# Nanobody variants against a DUF6711 family protein (*Lactococcus lactis* subsp. *cremoris*)

Target sequence (possibly one domain of the protein): MCVYFYSIAPVIAQKTKLDIKWGPLSDSEVADILQRINQPFFVVIYPDPQIGRQRSKTFYAGDSTMPSYSWNDKFKAMKWENLSVNLIEK

Starting design, a nanobody (VHH) numbered sequentially along its chain: EVQLVESGGGLVQAGGFLRLSCELRGSSFSNNDVAWFRQAPGKEREFVAGMNAYGETYEFVKGRFTISRDNAKSTVYLQMSSLKPEDTAIYFCARLFGPATDRPYFIAGYWGRGTQVTVSS

The two are predicted to dock like this:
């Protein structure tokens, strides 16, 4: 079994970086997410392996992908697909 | 417009208990991921407990704080027991956006004004 581990760099103030991807989103869901990540800073709750539980920190958005809009047979609706964002600790 | 209103805070002795309430006003409650945060003086706001729309819970303060919801009343609760002086803080309710497909990530969106909890020794 492979174990994920962080490489501890000599820089003590190393910032957390997150790579987030969403599944199929409705029109309102994608709009809400984009409005939040277009803010300068925002709070994200995520599982932190360094403490072994969910925690929060303040982040800003780096690179993002433009989601595509297509019919989703599971939901019987048009959905926004493949939204992803790199987040960097403030 | 979405509005979150916290209540139930107050002064309590160590070892005591409180139940905080957060009423979500505005859009439909049953489709919302929700969380409690707290902020002690001079500290950053920290995650306490969360619950997704399906009822799954995520806890930072395990064993002492329990999050629950009543969709009929559009209300989320934080049952706090075995309170300690270090639990003293302003407690905030938040509506979350998420989760991401491959990880349980949530973005906090709408915040309440908070309710003060003070635990005396």
């Amino acid at each position: 079994m492979c174990v994920y581990f962080y490489s501890i760099a000599p820089v003590i103030a190393q910032k957390t970086k997150l790579d987030i991807k969403w599944g199929p989103l409705s029109d309102s869901e994608v709009a809400d997410i984009l409005q939040r990540i277009n803010q300068p800073f925002f709070v994200v709750i995520y599982p932190d392996p360094q403490i072994g539980r969910q925690r929060s920190k303040t982040f800003y958005a780096g690179d993002s992908t433009m989601p595509s809009y297509s019919w989703n047979d599971k939901f019987k609706a048009m959905k926004w697909e493949n939204l992803s964002v790199n987040l960097i600790e403030k | 417009e979405v509005q979150l209103v916290e209540s139930g805070g107050g002064l309590v002795q160590a070892g005591g208990f409180l139940r905080l309430s957060c009423e979500l006003r505005g859009s439909s409650f049953s489709n919302n991921d929700v969380a409690w945060f707290r902020q002690a003086p001079g500290k950053e706001r920290e995650f306490v407990a969360g619950m997704n729309a399906y009822g799954e819970t995520y806890e930072f303060v395990k064993g002492r704080f329990t999050i629950s919801r009543d969709n009929a009343k559009s209300t989320v609760y934080l049952q706090m027991s075995s309170l300690k002086p270090e639990d003293t803080a302003i407690y905030f309710c938040a509506r979350l956006f998420g989760p991401a497909t491959d990880r349980p990530y949530f973005i906090a969106g709408y915040w309440g004004r908070g309710t003060q909890v003070t635990v005396s020794s």

Structures and outcomes here are all computed: each outcome is a predicted change in binding, and none was measured.

## L96Y

The first edit replaced a leucine in the binder's CDR3 with tyrosine. L96 packed against I45, a residue on one of the target's strands. For L96Y, the model expected binding to fall, and by a wide margin, so the starting design remained the working design. The complex could no longer be placed reliably, which leaves no new contacts to read. Tyrosine is larger than leucine and carries a polar hydroxyl, so it may have fitted poorly against I45.

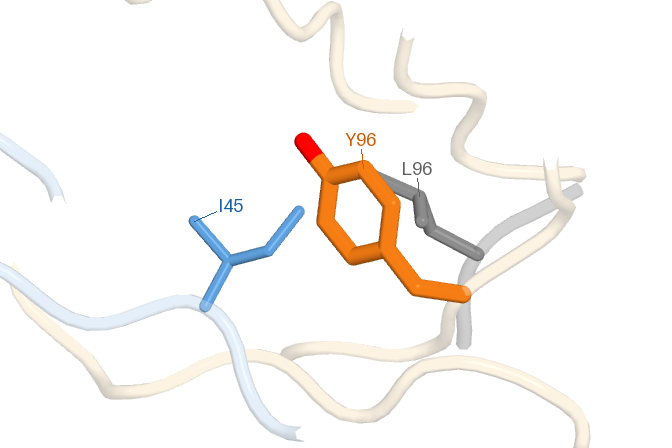
L96Y in close-up, with the old side chain in gray, the new one in orange and target residue I45 in blue. In every panel, a dashed line is a polar contact in that particular model; the text follows the consensus of the predictions, so the two can differ.

## I107K

I107, also in CDR3, packed on the target's W22 and R36. The edit put a lysine there. Predicted affinity class for I107K: badly compromised. The working design stayed unchanged. No trustworthy pose came back for this variant either. The likely reason is charge: lysine swaps a greasy side chain for a positive one, close to the positive R36 and the largely nonpolar W22.

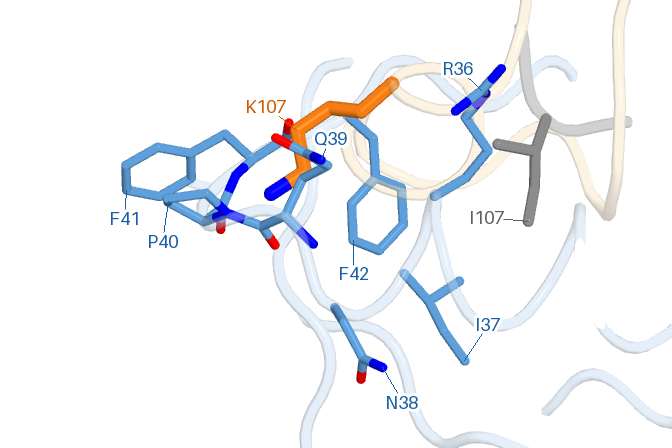
I107K laid onto the earlier design's pose, near target residues R36, I37, F41 and F42.

## A108Y

A108 sat in CDR3 alongside the target strand that holds V43. It paired with V43 backbone to backbone, and its small side chain packed on the same residue. The edit was to tyrosine. It seemed that A108Y, when placed in the working design, was strongly unfavorable to predicted binding, and it was dropped. The model gave no dependable placement, so the new side chain's contacts are unknown. A plausible reading is that a large ring had no room where the two backbones ran so close.

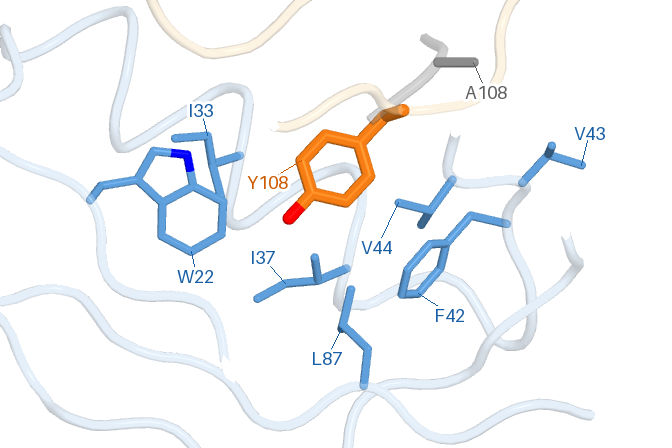
A108Y in close-up, with target residues W22, I33, F42, V43 and V44 among those drawn.

## Y105I with F106W

This variant changed two CDR3 neighbors. Y105 packed on the target's L18, I20, Y46 and P47. F106 packed on I45 and paired with it through the backbone. Mutant Y105I, F106W: predicted target binding enhanced. Both edits were carried forward into the working design.

I105 kept I20 and Y46 but gave up L18 and P47, while W106 kept both of F106's interactions with I45. Both new side chains were hydrophobic, which suits this nonpolar stretch of the target. The pair was tried only together, so the gain can't be assigned to either edit from this variant.

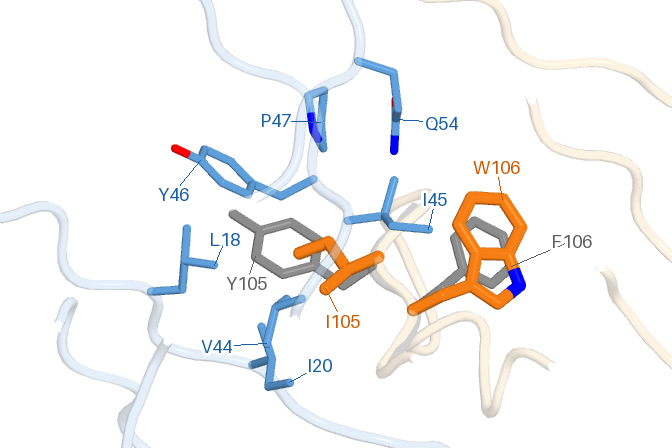
Y105I and F106W in close-up, with target residues I20, I45, Y46 and P47 among those drawn.

## E59S with R103N

E59, in CDR2, made only slight contact with the target's R53 and Q54. R103, in CDR3, used its side chain to hydrogen-bond to the backbone of the target's D19. The edits made them serine and asparagine. Record for E59S, R103N. Predicted outcome: a large loss of affinity. The working design was kept.

Neither new residue held a lasting contact with the target. Two framework residues also lost ground: F37 came away from S56, and F47 from R55. Losing E59's negative charge near R53, or R103's longer reach, could have contributed, but the pair doesn't separate them.

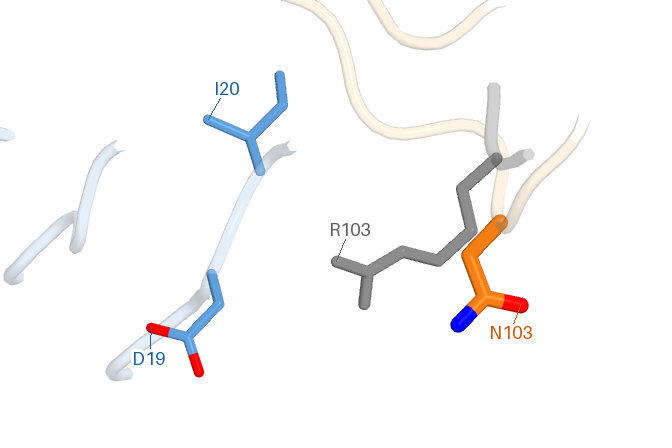
R103N in close-up, with target residues D19 and I20.

## F97D with A100D

F97, in CDR3, packed on D32 and R36, both on a target helix. A100 lay lightly against I20, K21 and W22. Both became aspartate. If F97D with A100D were tested, the prediction is that it would come out far behind the working design, which therefore stood. The pose was too uncertain to show what the aspartates touched. At position 97, a negative charge would have faced the negative D32, and repulsion there is a reasonable suspect, though A100D may have shared the blame.

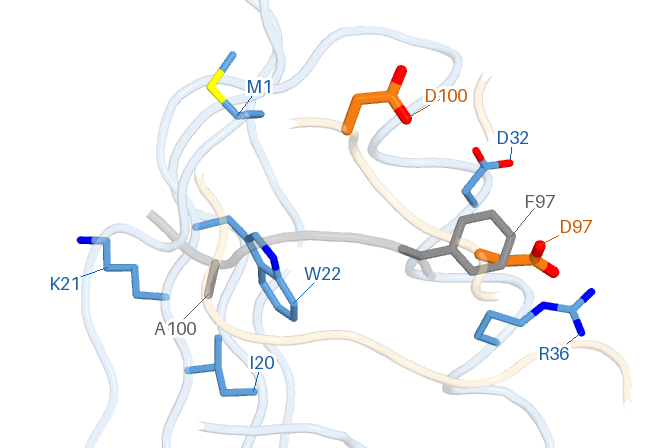
F97D and A100D in close-up, with target residues I20, K21, W22, D32 and R36 among those drawn.

## E59L with I105F

The next variant returned to E59, still in slight contact with R53 and Q54, and to I105, which packed on I20 and Y46. The edits were to leucine and phenylalanine. For E59L with I105F, the model expected binding to fall steeply, and neither edit was kept.

L59 still brushed R53. F105 held I20 and Y46 and added V3 and F5, while the binder's P99 and T101 both reached the target's M1. The contacts therefore grew while the prediction worsened, and they don't explain the result. Removing E59's charge beside R53 is one possible cause, but the two edits weren't separated.

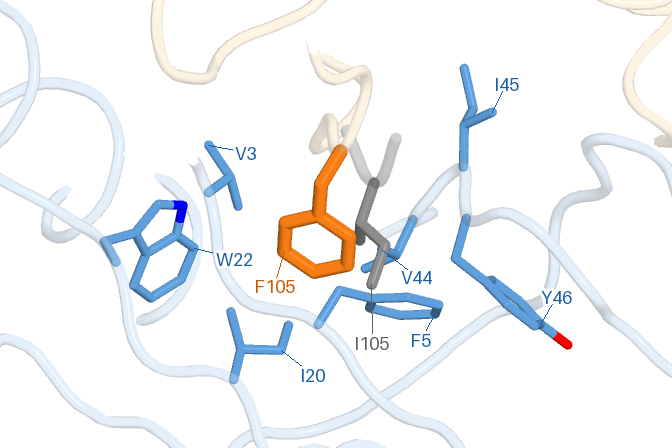
I105F in close-up, with target residues V3, F5, I20 and Y46 among those drawn.

## G109A

G109, late in CDR3, came just within reach of R36 on the target helix. The edit added a single methyl group. Predicted affinity class for G109A: essentially unaltered, so the glycine was retained. A109 did pack on R36, but so small a nonpolar contact with a charged residue probably had little to offer.

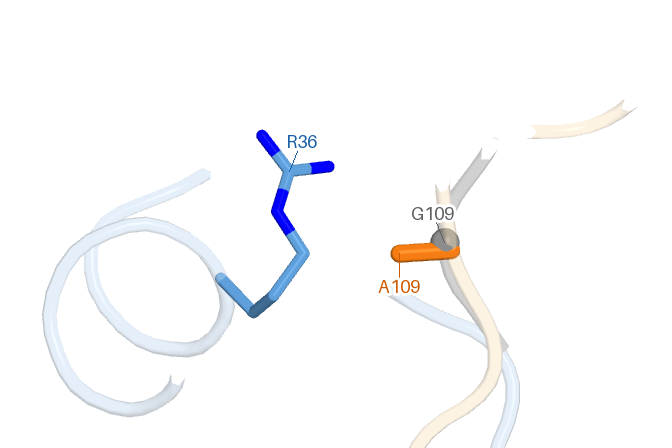
G109A in close-up, with target residue R36.

## T101L

T101, in CDR3, had only a marginal contact with the target's G23 in the working design. The edit exchanged its small polar side chain for leucine. It seemed that T101L was favorable to predicted binding, and it joined the working design. L101 paired with K21 backbone to backbone. The starting model had shown the same pairing with threonine, so the bond isn't special to leucine. The larger hydrophobic side chain, close to W22, may have helped.

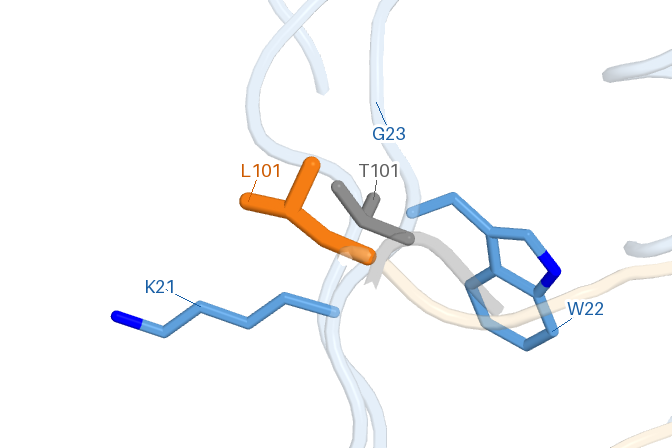
T101L in close-up, with target residues K21, W22 and G23.

## L101W

The same position was then enlarged again, from leucine to tryptophan. L101 was at this point paired with K21 through the backbone. Mutant L101W: predicted target binding diminished, and leucine stayed. W101 had no stable contact with the target, the K21 pairing was gone, and F37 no longer packed on S56. Tryptophan was probably too bulky for this spot.

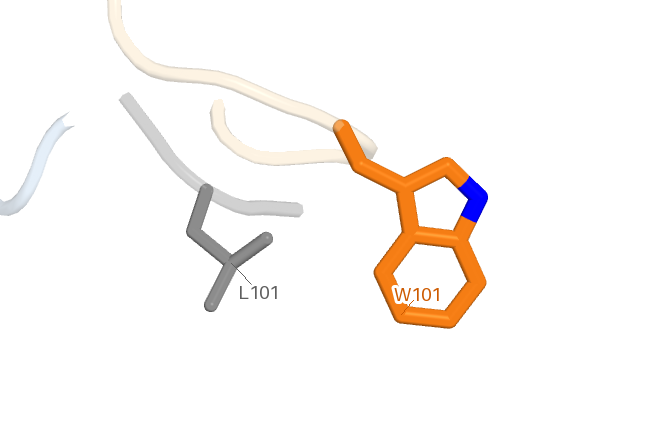
L101W in close-up, with the old binder laid onto the new pose and no target residue near enough to be drawn.

## R95A with W106E

R95, at the start of CDR3, formed a salt bridge with the target's D32. W106 packed on I45 and paired with its backbone. The edits were to alanine and glutamate. Record for R95A, W106E. Predicted outcome: a severe loss of affinity. Neither was adopted. With no reliable pose, the new contacts can't be described. Alanine can't form the salt bridge, and glutamate would set a charge against nonpolar I45. Either could have done the damage.

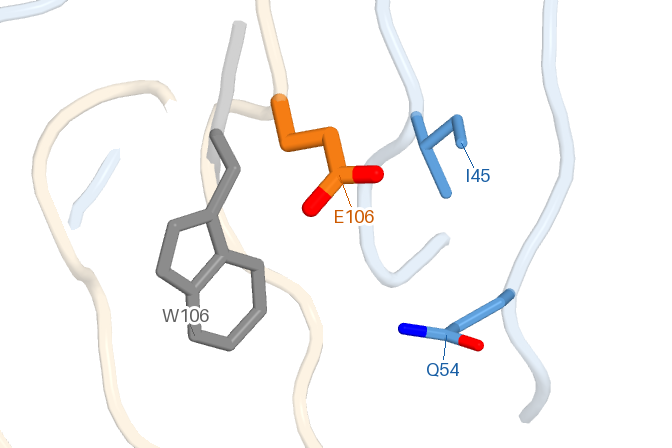
W106E in close-up, with target residues I45 and Q54.

## F97L with I105S

F97 packed on D32 and R36, and I105 on I20 and Y46. The edits made them leucine and serine. If F97L with I105S were tested, it should come out ahead of the working design, by the model's prediction, and both edits were carried forward.

L97 kept D32 and exchanged R36 for I33, a nonpolar partner that suits leucine. S105 kept only Y46. Elsewhere, R103 lost its hydrogen bond to D19 and Y110 its packing on R36, so the predicted gain came despite several lost contacts. Which edit was responsible was still open.

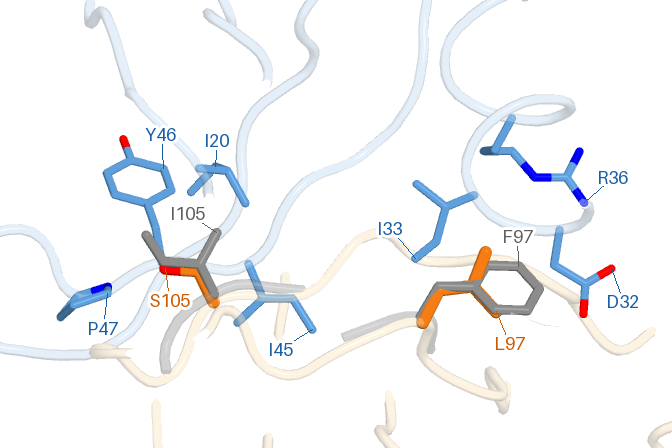
F97L and I105S in close-up, with target residues I20, D32, I33, R36 and Y46 among those drawn.

## A100I with L101A

A100 rested lightly on I20, K21 and W22. L101 packed on K21 and W22 and paired with K21 through the backbone. This variant enlarged the first residue to isoleucine and trimmed the second to alanine. For A100I with L101A, the model expected binding to fall sharply, and the working design was left alone.

I100 packed on I20 and W22, and A101 kept the backbone pairing and W22 but not its packing on K21. In the framework, F47 lost S56 and F60 lost R55. Leucine's missing bulk at 101 may have mattered, as may crowding at 100; the pair leaves this unresolved.

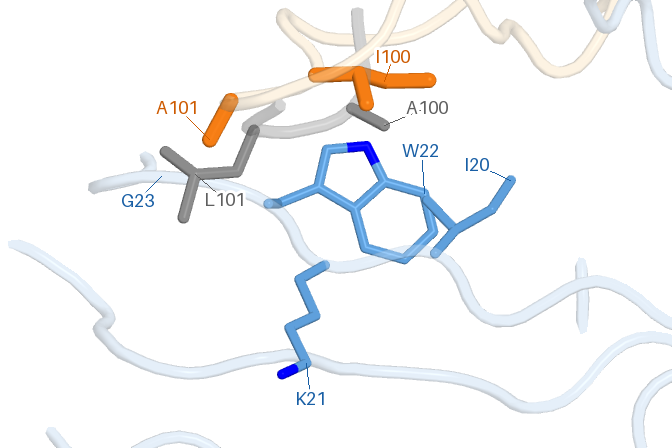
A100I and L101A in close-up, with target residues I20, K21, W22 and G23.

## S105I

This edit put isoleucine back at 105, where serine packed only on Y46. Predicted affinity class for S105I: improved. It became part of the working design. I105 recovered I20 alongside Y46, and K62 in the framework gained R53, while L101 lost its packing on K21. A hydrophobic side chain plausibly suits I20 better than a small polar one.

The result also clarified the earlier pair. With isoleucine restored, F97L was the only difference from the design that preceded F97L with I105S, so the predicted gain over that design belongs to F97L.

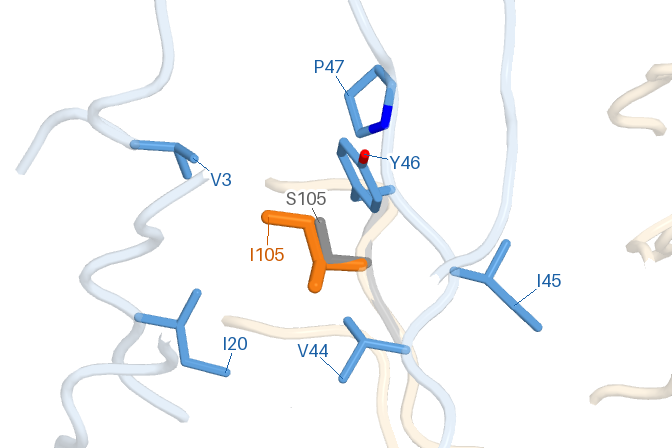
S105I in close-up, with target residues V3, I20, I45 and Y46 among those drawn.

## L97D with D102E

L97 packed on D32 and I33, while D102 had no settled contact with the target. The edits were to aspartate and glutamate. It seemed that L97D with D102E was highly unfavorable to predicted binding, and the working design held. Its pose couldn't be trusted. As with F97D, the new aspartate would have put like charges together at D32, a likelier problem than the conservative change at 102, though the two weren't tested apart.

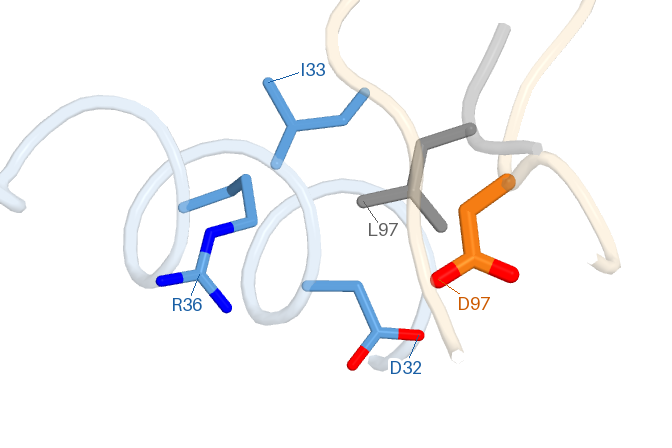
L97D laid onto the earlier design's pose, with target residues D32, I33 and R36.

## L97H

Position 97 was edited once more, this time alone, with histidine replacing the leucine that packed on D32 and I33. Mutant L97H: predicted target binding greatly diminished, and leucine was kept. H97 touched the same two residues, and the only listed loss was Y110's packing on D32. The contacts hardly account for so large a drop; histidine's polarity beside I33 is a tentative explanation.

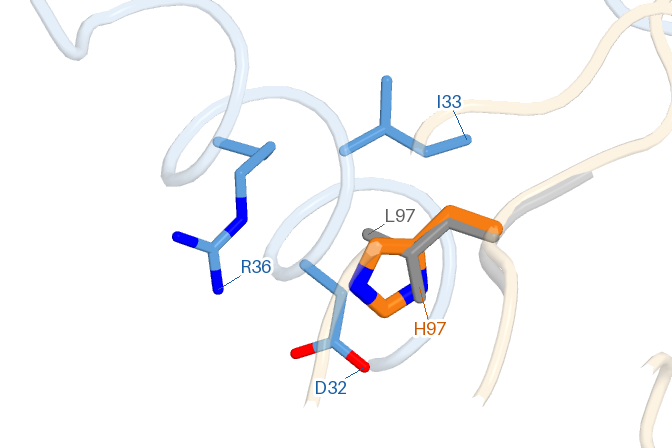
L97H in close-up, with target residues D32, I33 and R36.

## Final design

The best design overall was the one completed by S105I. It differed from the start by F97L, T101L, Y105I and F106W, and its predicted binding was far better.

Final design: EVQLVESGGGLVQAGGFLRLSCELRGSSFSNNDVAWFRQAPGKEREFVAGMNAYGETYEFVKGRFTISRDNAKSTVYLQMSSLKPEDTAIYFCARLLGPALDRPIWIAGYWGRGTQVTVSS

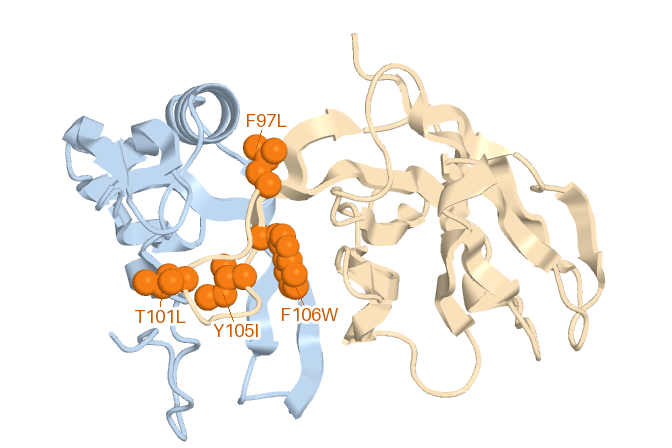
The whole final complex, with the target in pale blue, the binder in pale orange and the side chains that differ from the start as orange spheres.

## What this target wants from a binder

The predictions favor a CDR3 that lies along the target's strands, pairs with K21, V43 and I45 through its backbone, and covers the nonpolar surface with fitted hydrophobic side chains. In the framework, F37, F47 and F60 add packing around V43, I45 and R53 to S56.

Position 97 favors leucine, which did better than phenylalanine. Histidine failed there alone, and aspartate failed in both pairs that included it. Position 101 favors leucine over threonine or tryptophan; alanine failed only alongside A100I. Position 105 favors isoleucine over serine, while phenylalanine was tried only with E59L. Tryptophan at 106 is supported only as part of a pair.

L96, I107 and A108 are best left alone: tyrosine at 96 or 108 and lysine at 107 were each predicted to be very costly. R95 is worth keeping for its salt bridge with D32, and E59 for its negative charge near R53, though both were edited only in pairs. Position 109 tolerates alanine without benefit.

The main things to avoid are negative charge facing D32, positive charge near R36, and bulk where the backbones pair. More contacts alone are no guide, since the predictions sometimes worsened as contacts grew and improved as some were lost.